An arginine on a strand, with a second arginine and a glutamate on other strands at the same site, was the most distinctive residue of this target, a CENP-V/GFA domain-containing protein from a Rhodospirillaceae bacterium.

Target sequence: MLEMHSGGCFCGAVRYSTKGQPARSAVCHCRYCQLRTGTAFGISVYFSEDQVTFNNSVCDTFSYNTESGNTATLSRCITCGTTVSWRISIEALSDLVGIAGGTFDPPTFWYDLGREAFTRSKADFCQIVAPESYEDSPIYNPVKRDDGHLKGGI

The starting design, a 66-residue minibinder: MTPEQRVYIRHEKLRFRLIRAEDEGDFALFDALADEMLADPDLARQAEKSPRTQALLERREARRAQ

This is the structural model for those sequences.
Amino acid sequence: MLEMHSGGCFCGAVRYSTKGQPARSAVCHCRYCQLRTGTAFGISVYFSEDQVTFNNSVCDTFSYNTESGNTATLSRCITCGTTVSWRISIEALSDLVGIAGGTFDPPTFWYDLGREAFTRSKADFCQIVAPESYEDSPIYNPVKRDDGHLKGGI
Amino acid sequence: MTPEQRVYIRHEKLRFRLIRAEDEGDFALFDALADEMLADPDLARQAEKSPRTQALLERREARRAQ
């Protein structure tokens, strides 16, 4: 049975719908997830392209390269700035659409969390209930320099 | 990529295909994919450790028992 969910940005200008269960879902504590969210971790929910529909979305994009050599392209609402979705070049994820897990309409966290990754960068105050937990990643070998990613020159 | 990472990814991809086949009611495809998973020793070990994969296989057995 196909389960349908909807979500979008803060202001409502960007909307999406999903059908079926995600291929992957994770909490990620890596430095890049901390920076893109401004919080302790990111929640990534990955679907095949045919599972997701975006309705006349008006987004800009921001792309960056990680120290491990992967490229991520974030899609953000041009009005309110909410990052809603992204693509990333990690081989196991490169054919999937990433959805920001907190942007689903209630019940927002309807999906089961599959894993916790990058605990080597986890904030001391976090405890994540997940069936699997990885210091690095089960799908690629990040370099140590990813931990020290800094912008701003301070 | 390590051999363990390759097995992990293969199992995750196959589990996702099982989920999709079940959602679409394509039980012939589901059974073929489950047989593929269980025939490979590496994938079978991953499946045994995965509650989500075990739930799929248990639903398969329930369907076949009817």
């Amino acid at each position: 049975m196909l389960e349908m969910h909807s979500g979008g940005c803060f202001c409502g200008a960007v909307r999406y719908s999903t059908k079926g269960q995600p291929a992957r879902s994770a909490v990620c504590h890596c430095r890049y997830c901390q920076l893109r969210t401004g919080t302790a971790f990111g929640i990534s929910v990955y679907f095949s392209e045919d599972q997701v529909t975006f309705n006349n979305s008006v987004c800009d994009t921001f792309s960056y390269n990680t120290e491990s050599g992967n490229t991520a392209t974030l899609s953000r609402c041009i009005t309110c700035g909410t990052t809603v979705s992204w693509r990333i070049s990690i081989e196991a994820l490169s054919d999937l659409v990433g959805i920001a897990g907190g942007t689903f309409d209630p019940p927002t966290f309807w999906y089961d969390l599959g894993r916790e990754a990058f605990t080597r960068s986890k904030a001391d105050f976090c405890q994540i209930v997940a069936p699997e937990s990885y210091e690095d990643s089960p799908i690629y070998n990040p370099v140590k320099r990813d931990d020290g990613h800094l912008k701003g020159g301070i | 990529m390590t051999p363990e990472q390759r097995v992990y990814i293969r199992h995750e991809k196959l589990r996702f295909r099982l989920i999709r086949a079940e959602d679409e009611g394509d039980f012939a495809l589901f059974d073929a994919l489950a047989d593929e998973m269980l025939a490979d020793p590496d994938l079978a070990r991953q499946a045994e450790k995965s509650p989500r994969t075990q739930a799929l296989l248990e639903r398969r057995e329930a369907r076949r028992a009817q």

That arginine was Arg115, and its companions were Arg24 and Glu132. Every structure and outcome here was computed, and none was confirmed by experiment. The starting design could not be placed reliably on the target, and it served as the working design until a mutant outranked it.

The predicted effect of E12K on binding was negative. The swap reversed a charge on the binder's first helix, but neither version docked convincingly, so no contact could explain the result.

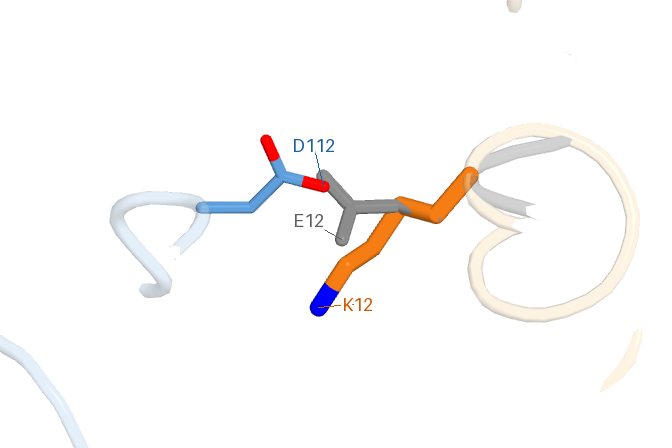
E12K near target Asp112, with the old binder overlaid on the new pose, the old side chain gray, the new one orange and target residues blue. The close-ups each come from a single predicted structure, whose polar contacts are dashed; a bond that most other predictions lack is treated as absent in the text.

E12Q+D23S appeared detrimental to predicted binding. It removed two negative charges from the first helix, and the binder's position remained uncertain.

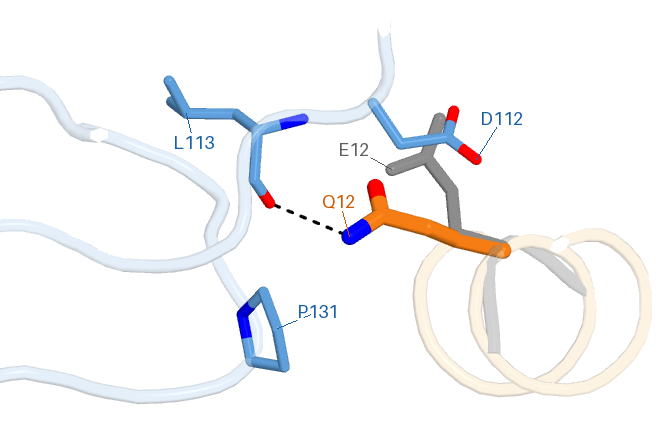
E12Q near target Asp112, Leu113 and Pro131, with the old binder overlaid on the new pose.

Checked in silico, Q5Y+F16L looked like a downgrade. The first helix gained one aromatic ring and lost another, with no dependable pose to interpret.

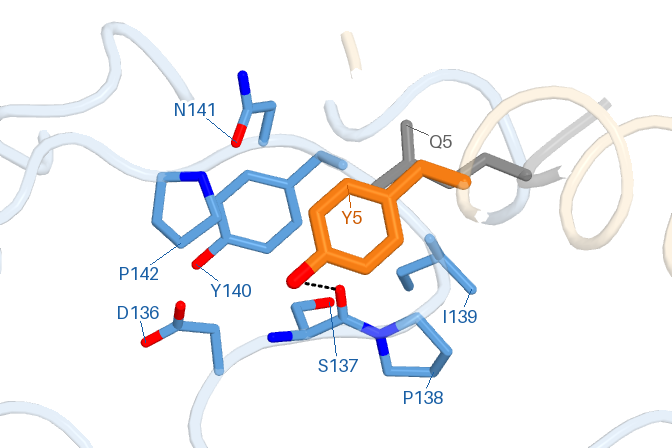
Q5Y beside the target stretch from Asp136 to Pro142.

Y8L+R20K was predicted to lower affinity. On the same helix, leucine gave up tyrosine's ring and hydroxyl, while lysine kept arginine's charge. Docking stayed unresolved.

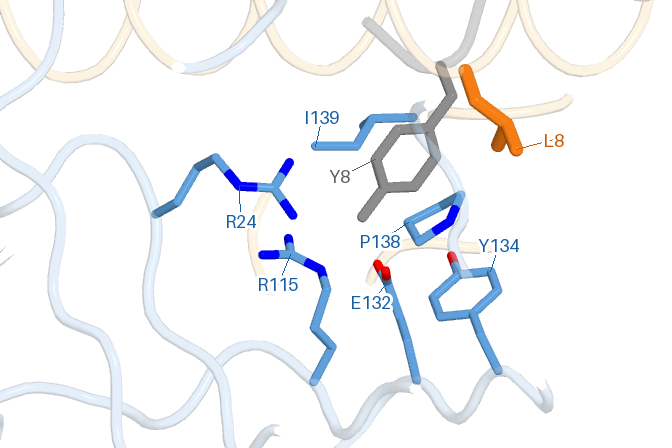
Y8L with target Arg24, Arg115, Glu132, Tyr134, Pro138 and Ile139.

The modelled effect of M1F+Y8F on binding was negative. Phenylalanine at the binder's N-terminus and in place of Tyr8 still left no trustworthy contacts to compare.

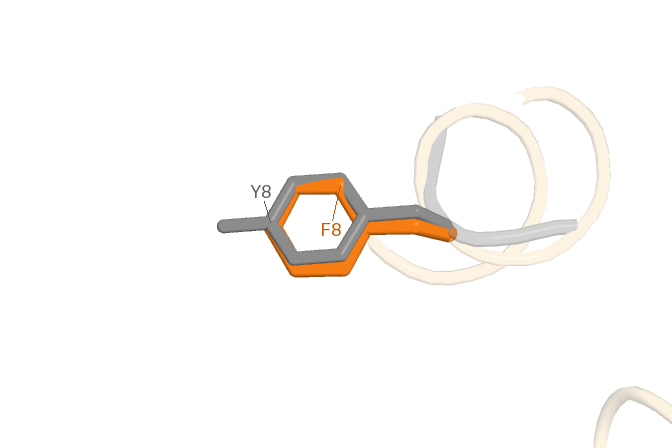
Y8F, with the old binder overlaid on the new pose and no target residue close enough to draw.

Q5D+I9E appeared to harm predicted binding. It put two acids a helical turn apart, one replacing a hydrophobic residue, and the binder again failed to settle. None of the swaps so far was kept.

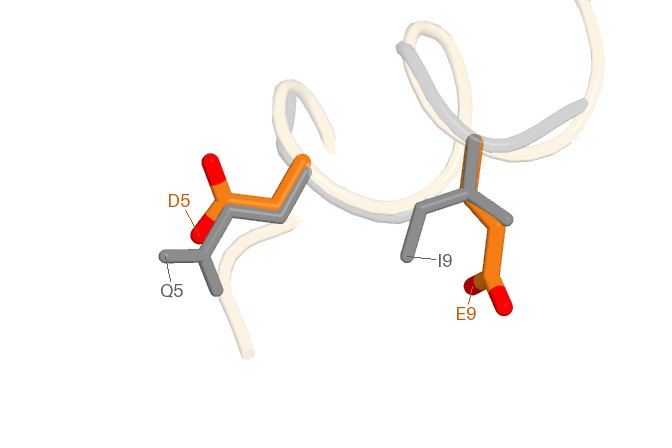
Q5D+I9E, with the old binder overlaid on the new pose and no target residue within drawing range.

In silico, M1V looked like an upgrade, and it became the working design. The binder now took a credible position, with Val1, in its N-terminal loop, grazing target Glu91, Ile139 and Asn141. Such light contact did not explain why a shorter, branched side chain helped.

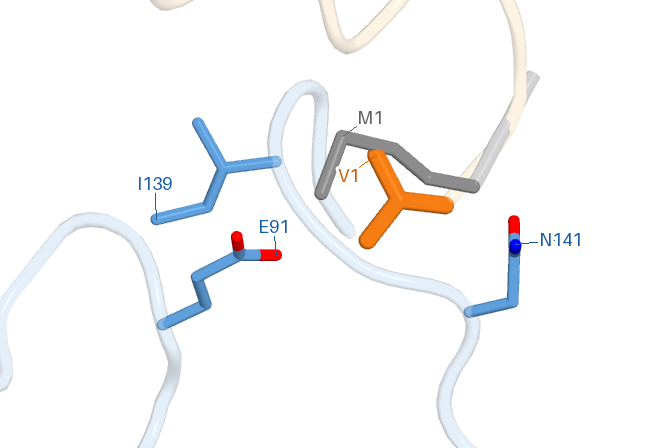
M1V with target Glu91, Ile139 and Asn141.

E24H+R52Q was predicted to enhance affinity greatly, and both swaps were carried forward. Neither old residue had held a steady contact. His24, on the first helix, now lay against target Leu2, while Gln52, on the fourth, brushed Asp112, Gly114 and Arg115. Binder Pro51 also settled onto Pro131, although binder Asp23 lost a backbone hydrogen bond to target Met1. A ring may have suited Leu2 better than an acid did, and removing a positive charge near Arg115 may have helped, but the two contributions could not be separated.

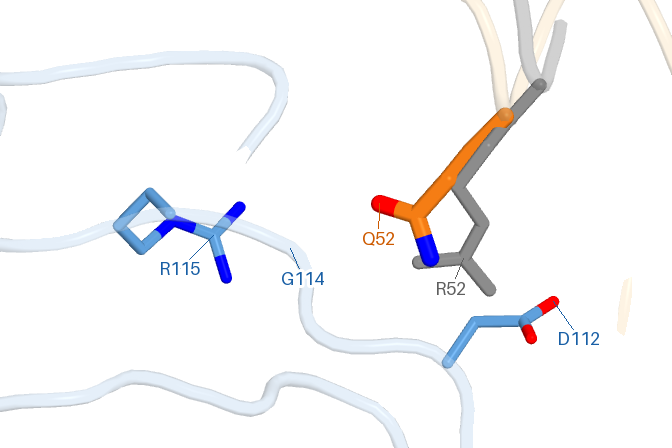
R52Q with target Asp112, Gly114 and Arg115.

The computed effect of E12L+R20L on binding was strongly negative, and the pair was dropped. Binder Glu12 had rested against target Arg24 and formed salt bridges with both Arg24 and Arg115. Two turns along the helix, Arg20 had paired with target Asp50 and leaned on Gln51. With leucines at both positions, the binder lost its defined placement, plausibly because hydrocarbon side chains could replace none of those charge pairs.

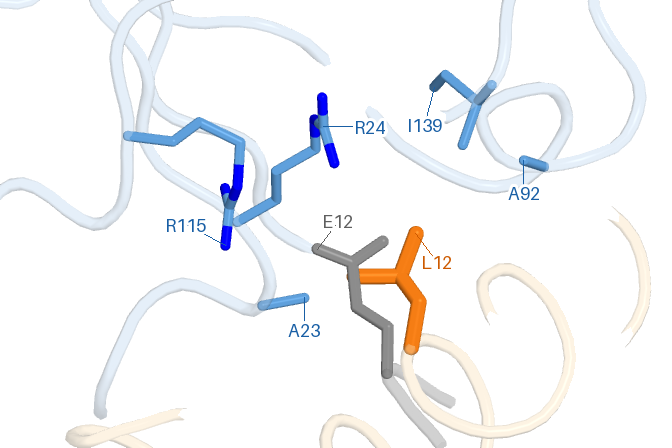
E12L with target Ala23, Arg24, Ala92, Arg115 and Ile139.

E12Q+E22W appeared unfavorable for predicted binding and was not kept. Gln12 made a hydrogen bond to Arg115 but lost the salt bridges and the packing on Arg24. Trp22, like the glutamate before it, only skimmed target Met1, and binder Arg20 slipped off Gln51. Glutamine is nearly glutamate's shape, so the missing charge was a likely cause, though it was not tested alone.

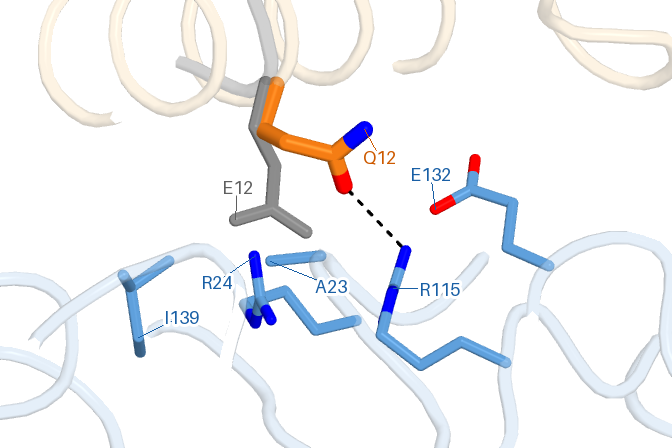
E12Q with target Ala23, Arg24, Arg115, Glu132 and Ile139.

Checked in silico, Q5K+S50I looked like an improvement and became the working design. Binder Gln5 had lain against target Pro138 and Tyr140, hydrogen bonding to Asn141 and the Tyr140 backbone. Lys5 kept those bonds and the Pro138 contact, and added a salt bridge to Asp136 and a bond to the Ser137 backbone. Its long, positively tipped chain seemed well matched to a loop offering an acid and backbone oxygens. In a binder loop, Ile50 rested on Glu132, where serine had made no lasting contact, and Asp23 regained its bond to target Met1. Either swap could have supplied the gain.

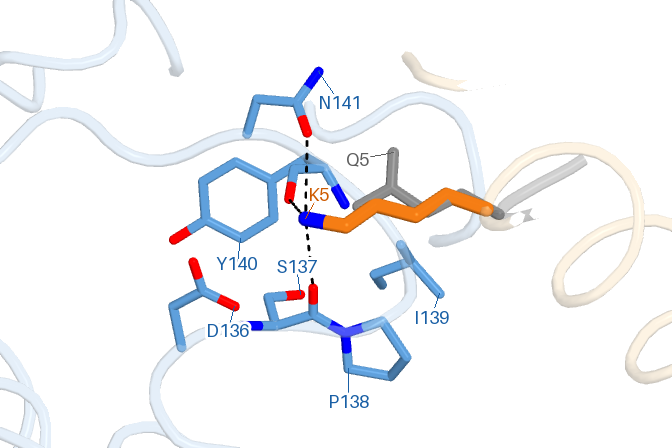
Q5K beside the target loop from Asp136 to Asn141.

F16Y+R20N was predicted to lower affinity sharply and was discarded. Binder Phe16 had covered target Pro22, Ala23 and Ser48; tyrosine kept the first two and hydrogen bonded to Gln51. Asn20, shorter than arginine and uncharged, lost Asp50 and Gln51 and merely brushed Gly20 and Gln21. Binder Lys5 also lost its salt bridge, and Asp23 some of its packing. The new hydrogen bonds apparently could not offset these losses.

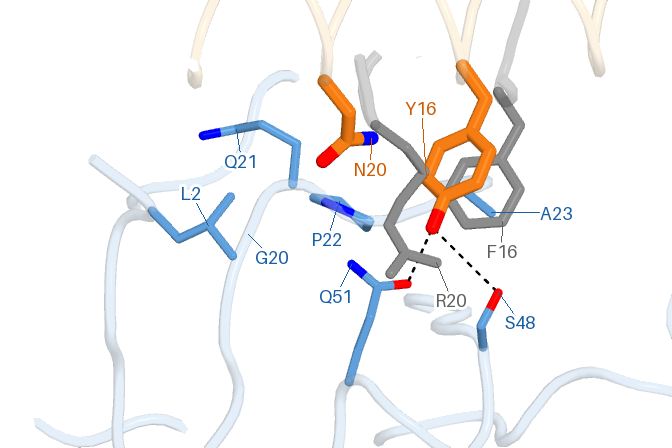
F16Y+R20N with target Leu2, Gly20, Gln21, Pro22, Ala23, Ser48 and Gln51.

The predicted effect of Y8M+R15V on binding was strongly negative, so the working design stood. Binder Tyr8 had hydrogen bonded to Arg115 and Glu132 while nestling against Tyr134, Pro138 and Ile139. Methionine retained only Pro138. Val15 removed a positive charge that had sat near Arg115, but made no stable contact itself. Packing shifted elsewhere too, yet the loss of tyrosine's combined polar and nonpolar contacts seemed the likeliest cost.

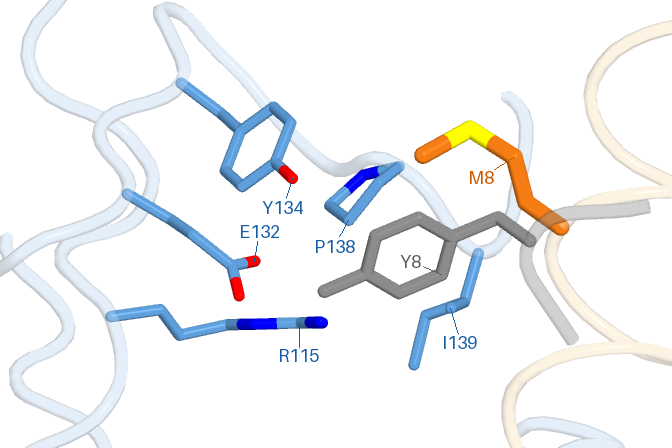
Y8M with target Arg115, Glu132, Tyr134, Pro138 and Ile139.

Y8L+I50H appeared highly detrimental to predicted binding and was also set aside. Leu8 still met Tyr134 and Pro138 but lost Ile139 and both hydrogen bonds. His50 stayed against Glu132 and added a hydrogen bond to it, while binder Ile9 came away from Ala92. This second large setback on replacing Tyr8 suggested that hydrophobic bulk alone was insufficient there.

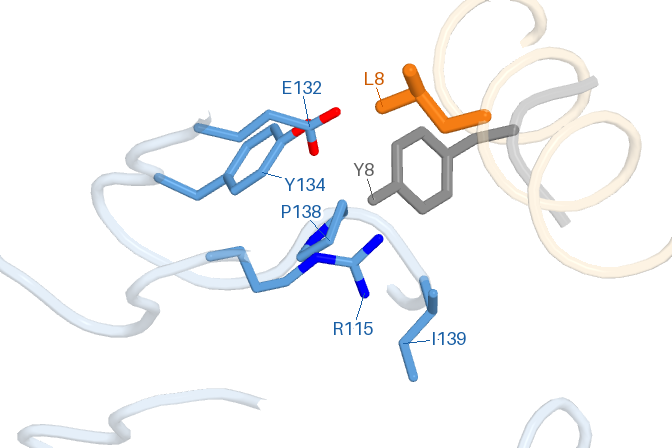
Y8L with target Arg115, Glu132, Tyr134, Pro138 and Ile139.

In silico, I9M+E12R looked like a major downgrade and was not adopted. Binder Ile9 had fitted against target Ala92 and Ile139, and Glu12 had bridged the two arginines. The mutant could no longer be positioned reliably. A third arginine would be expected to repel that pair, consistent with the poorer result of every mutant that removed Glu12, though Met9 may have contributed.

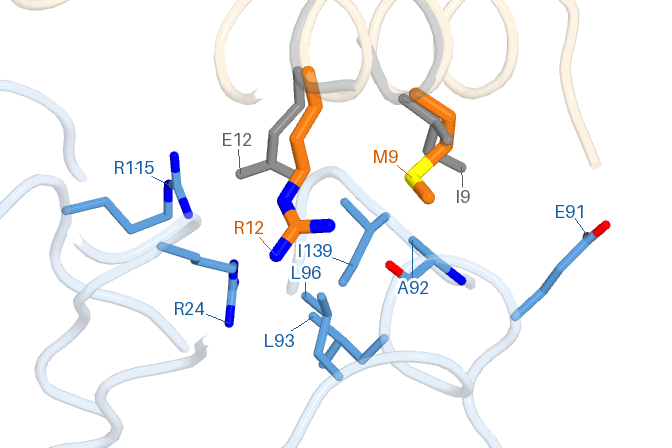
I9M+E12R overlaid on the earlier pose, with target Arg24, Glu91, Ala92, Leu93, Leu96, Arg115 and Ile139.

F16E+R17K was predicted to enhance affinity, and both swaps were kept. Glu16 held on to target Ala23 but gave up Pro22 and Ser48, and sat near the like-charged Asp95. Lys17, like the arginine it replaced, made no persistent contact. Binder Lys13, however, gained a salt bridge to Asp95 and a hydrogen bond to the Ala92 backbone, while Arg15 drew near target Arg24 and Asp23 again lost its bond to Met1. The swapped residues' own contacts did not explain the improvement, which may have come indirectly through Lys13.

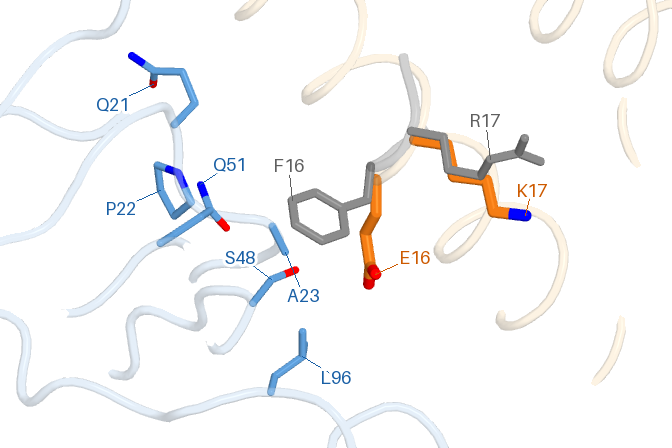
F16E+R17K with target Gln21, Pro22, Ala23, Ser48, Gln51 and Leu96.

The best design overall combined M1V+Q5K+F16E+R17K+E24H+S50I+R52Q. It had a confidently modelled interface and was predicted to bind far better than the start.

Final sequence: VTPEKRVYIRHEKLREKLIRAEDHGDFALFDALADEMLADPDLARQAEKIPQTQALLERREARRAQ

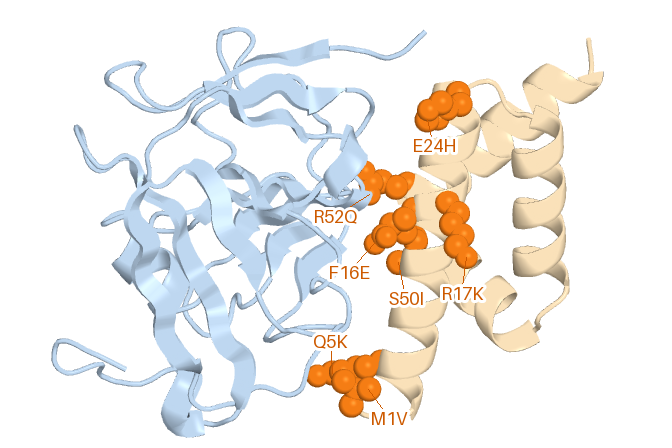
The final complex, with the target pale blue, the binder pale orange and the side chains that differ from the start as orange spheres.

For this target, the predictions favored a binder whose first helix carried most of the interface. At its center were a glutamate at binder position 12, pairing with target Arg24 and Arg115, and a tyrosine at 8, hydrogen bonding to Arg115 and Glu132 while packing against Tyr134, Pro138 and Ile139. Long, positive side chains met the target's acids: Lys5 with Asp136, Lys13 with Asp95 and Arg20 with Asp50. Packing from binder Ile9 on Ala92 and Ile139, Asp23 and His24 on Leu2, Ile50 on Glu132 and Pro51 on Pro131 completed the site, and a small, branched valine was preferred to methionine at the N-terminus. Position 16 did not need an aromatic ring.

The predictions argued against neutralizing or reversing the charge at 12, stripping the ring or hydroxyl at 8, and shortening or neutralizing the arginine at 20. Most of those swaps came in pairs, so these preferences remained inferences.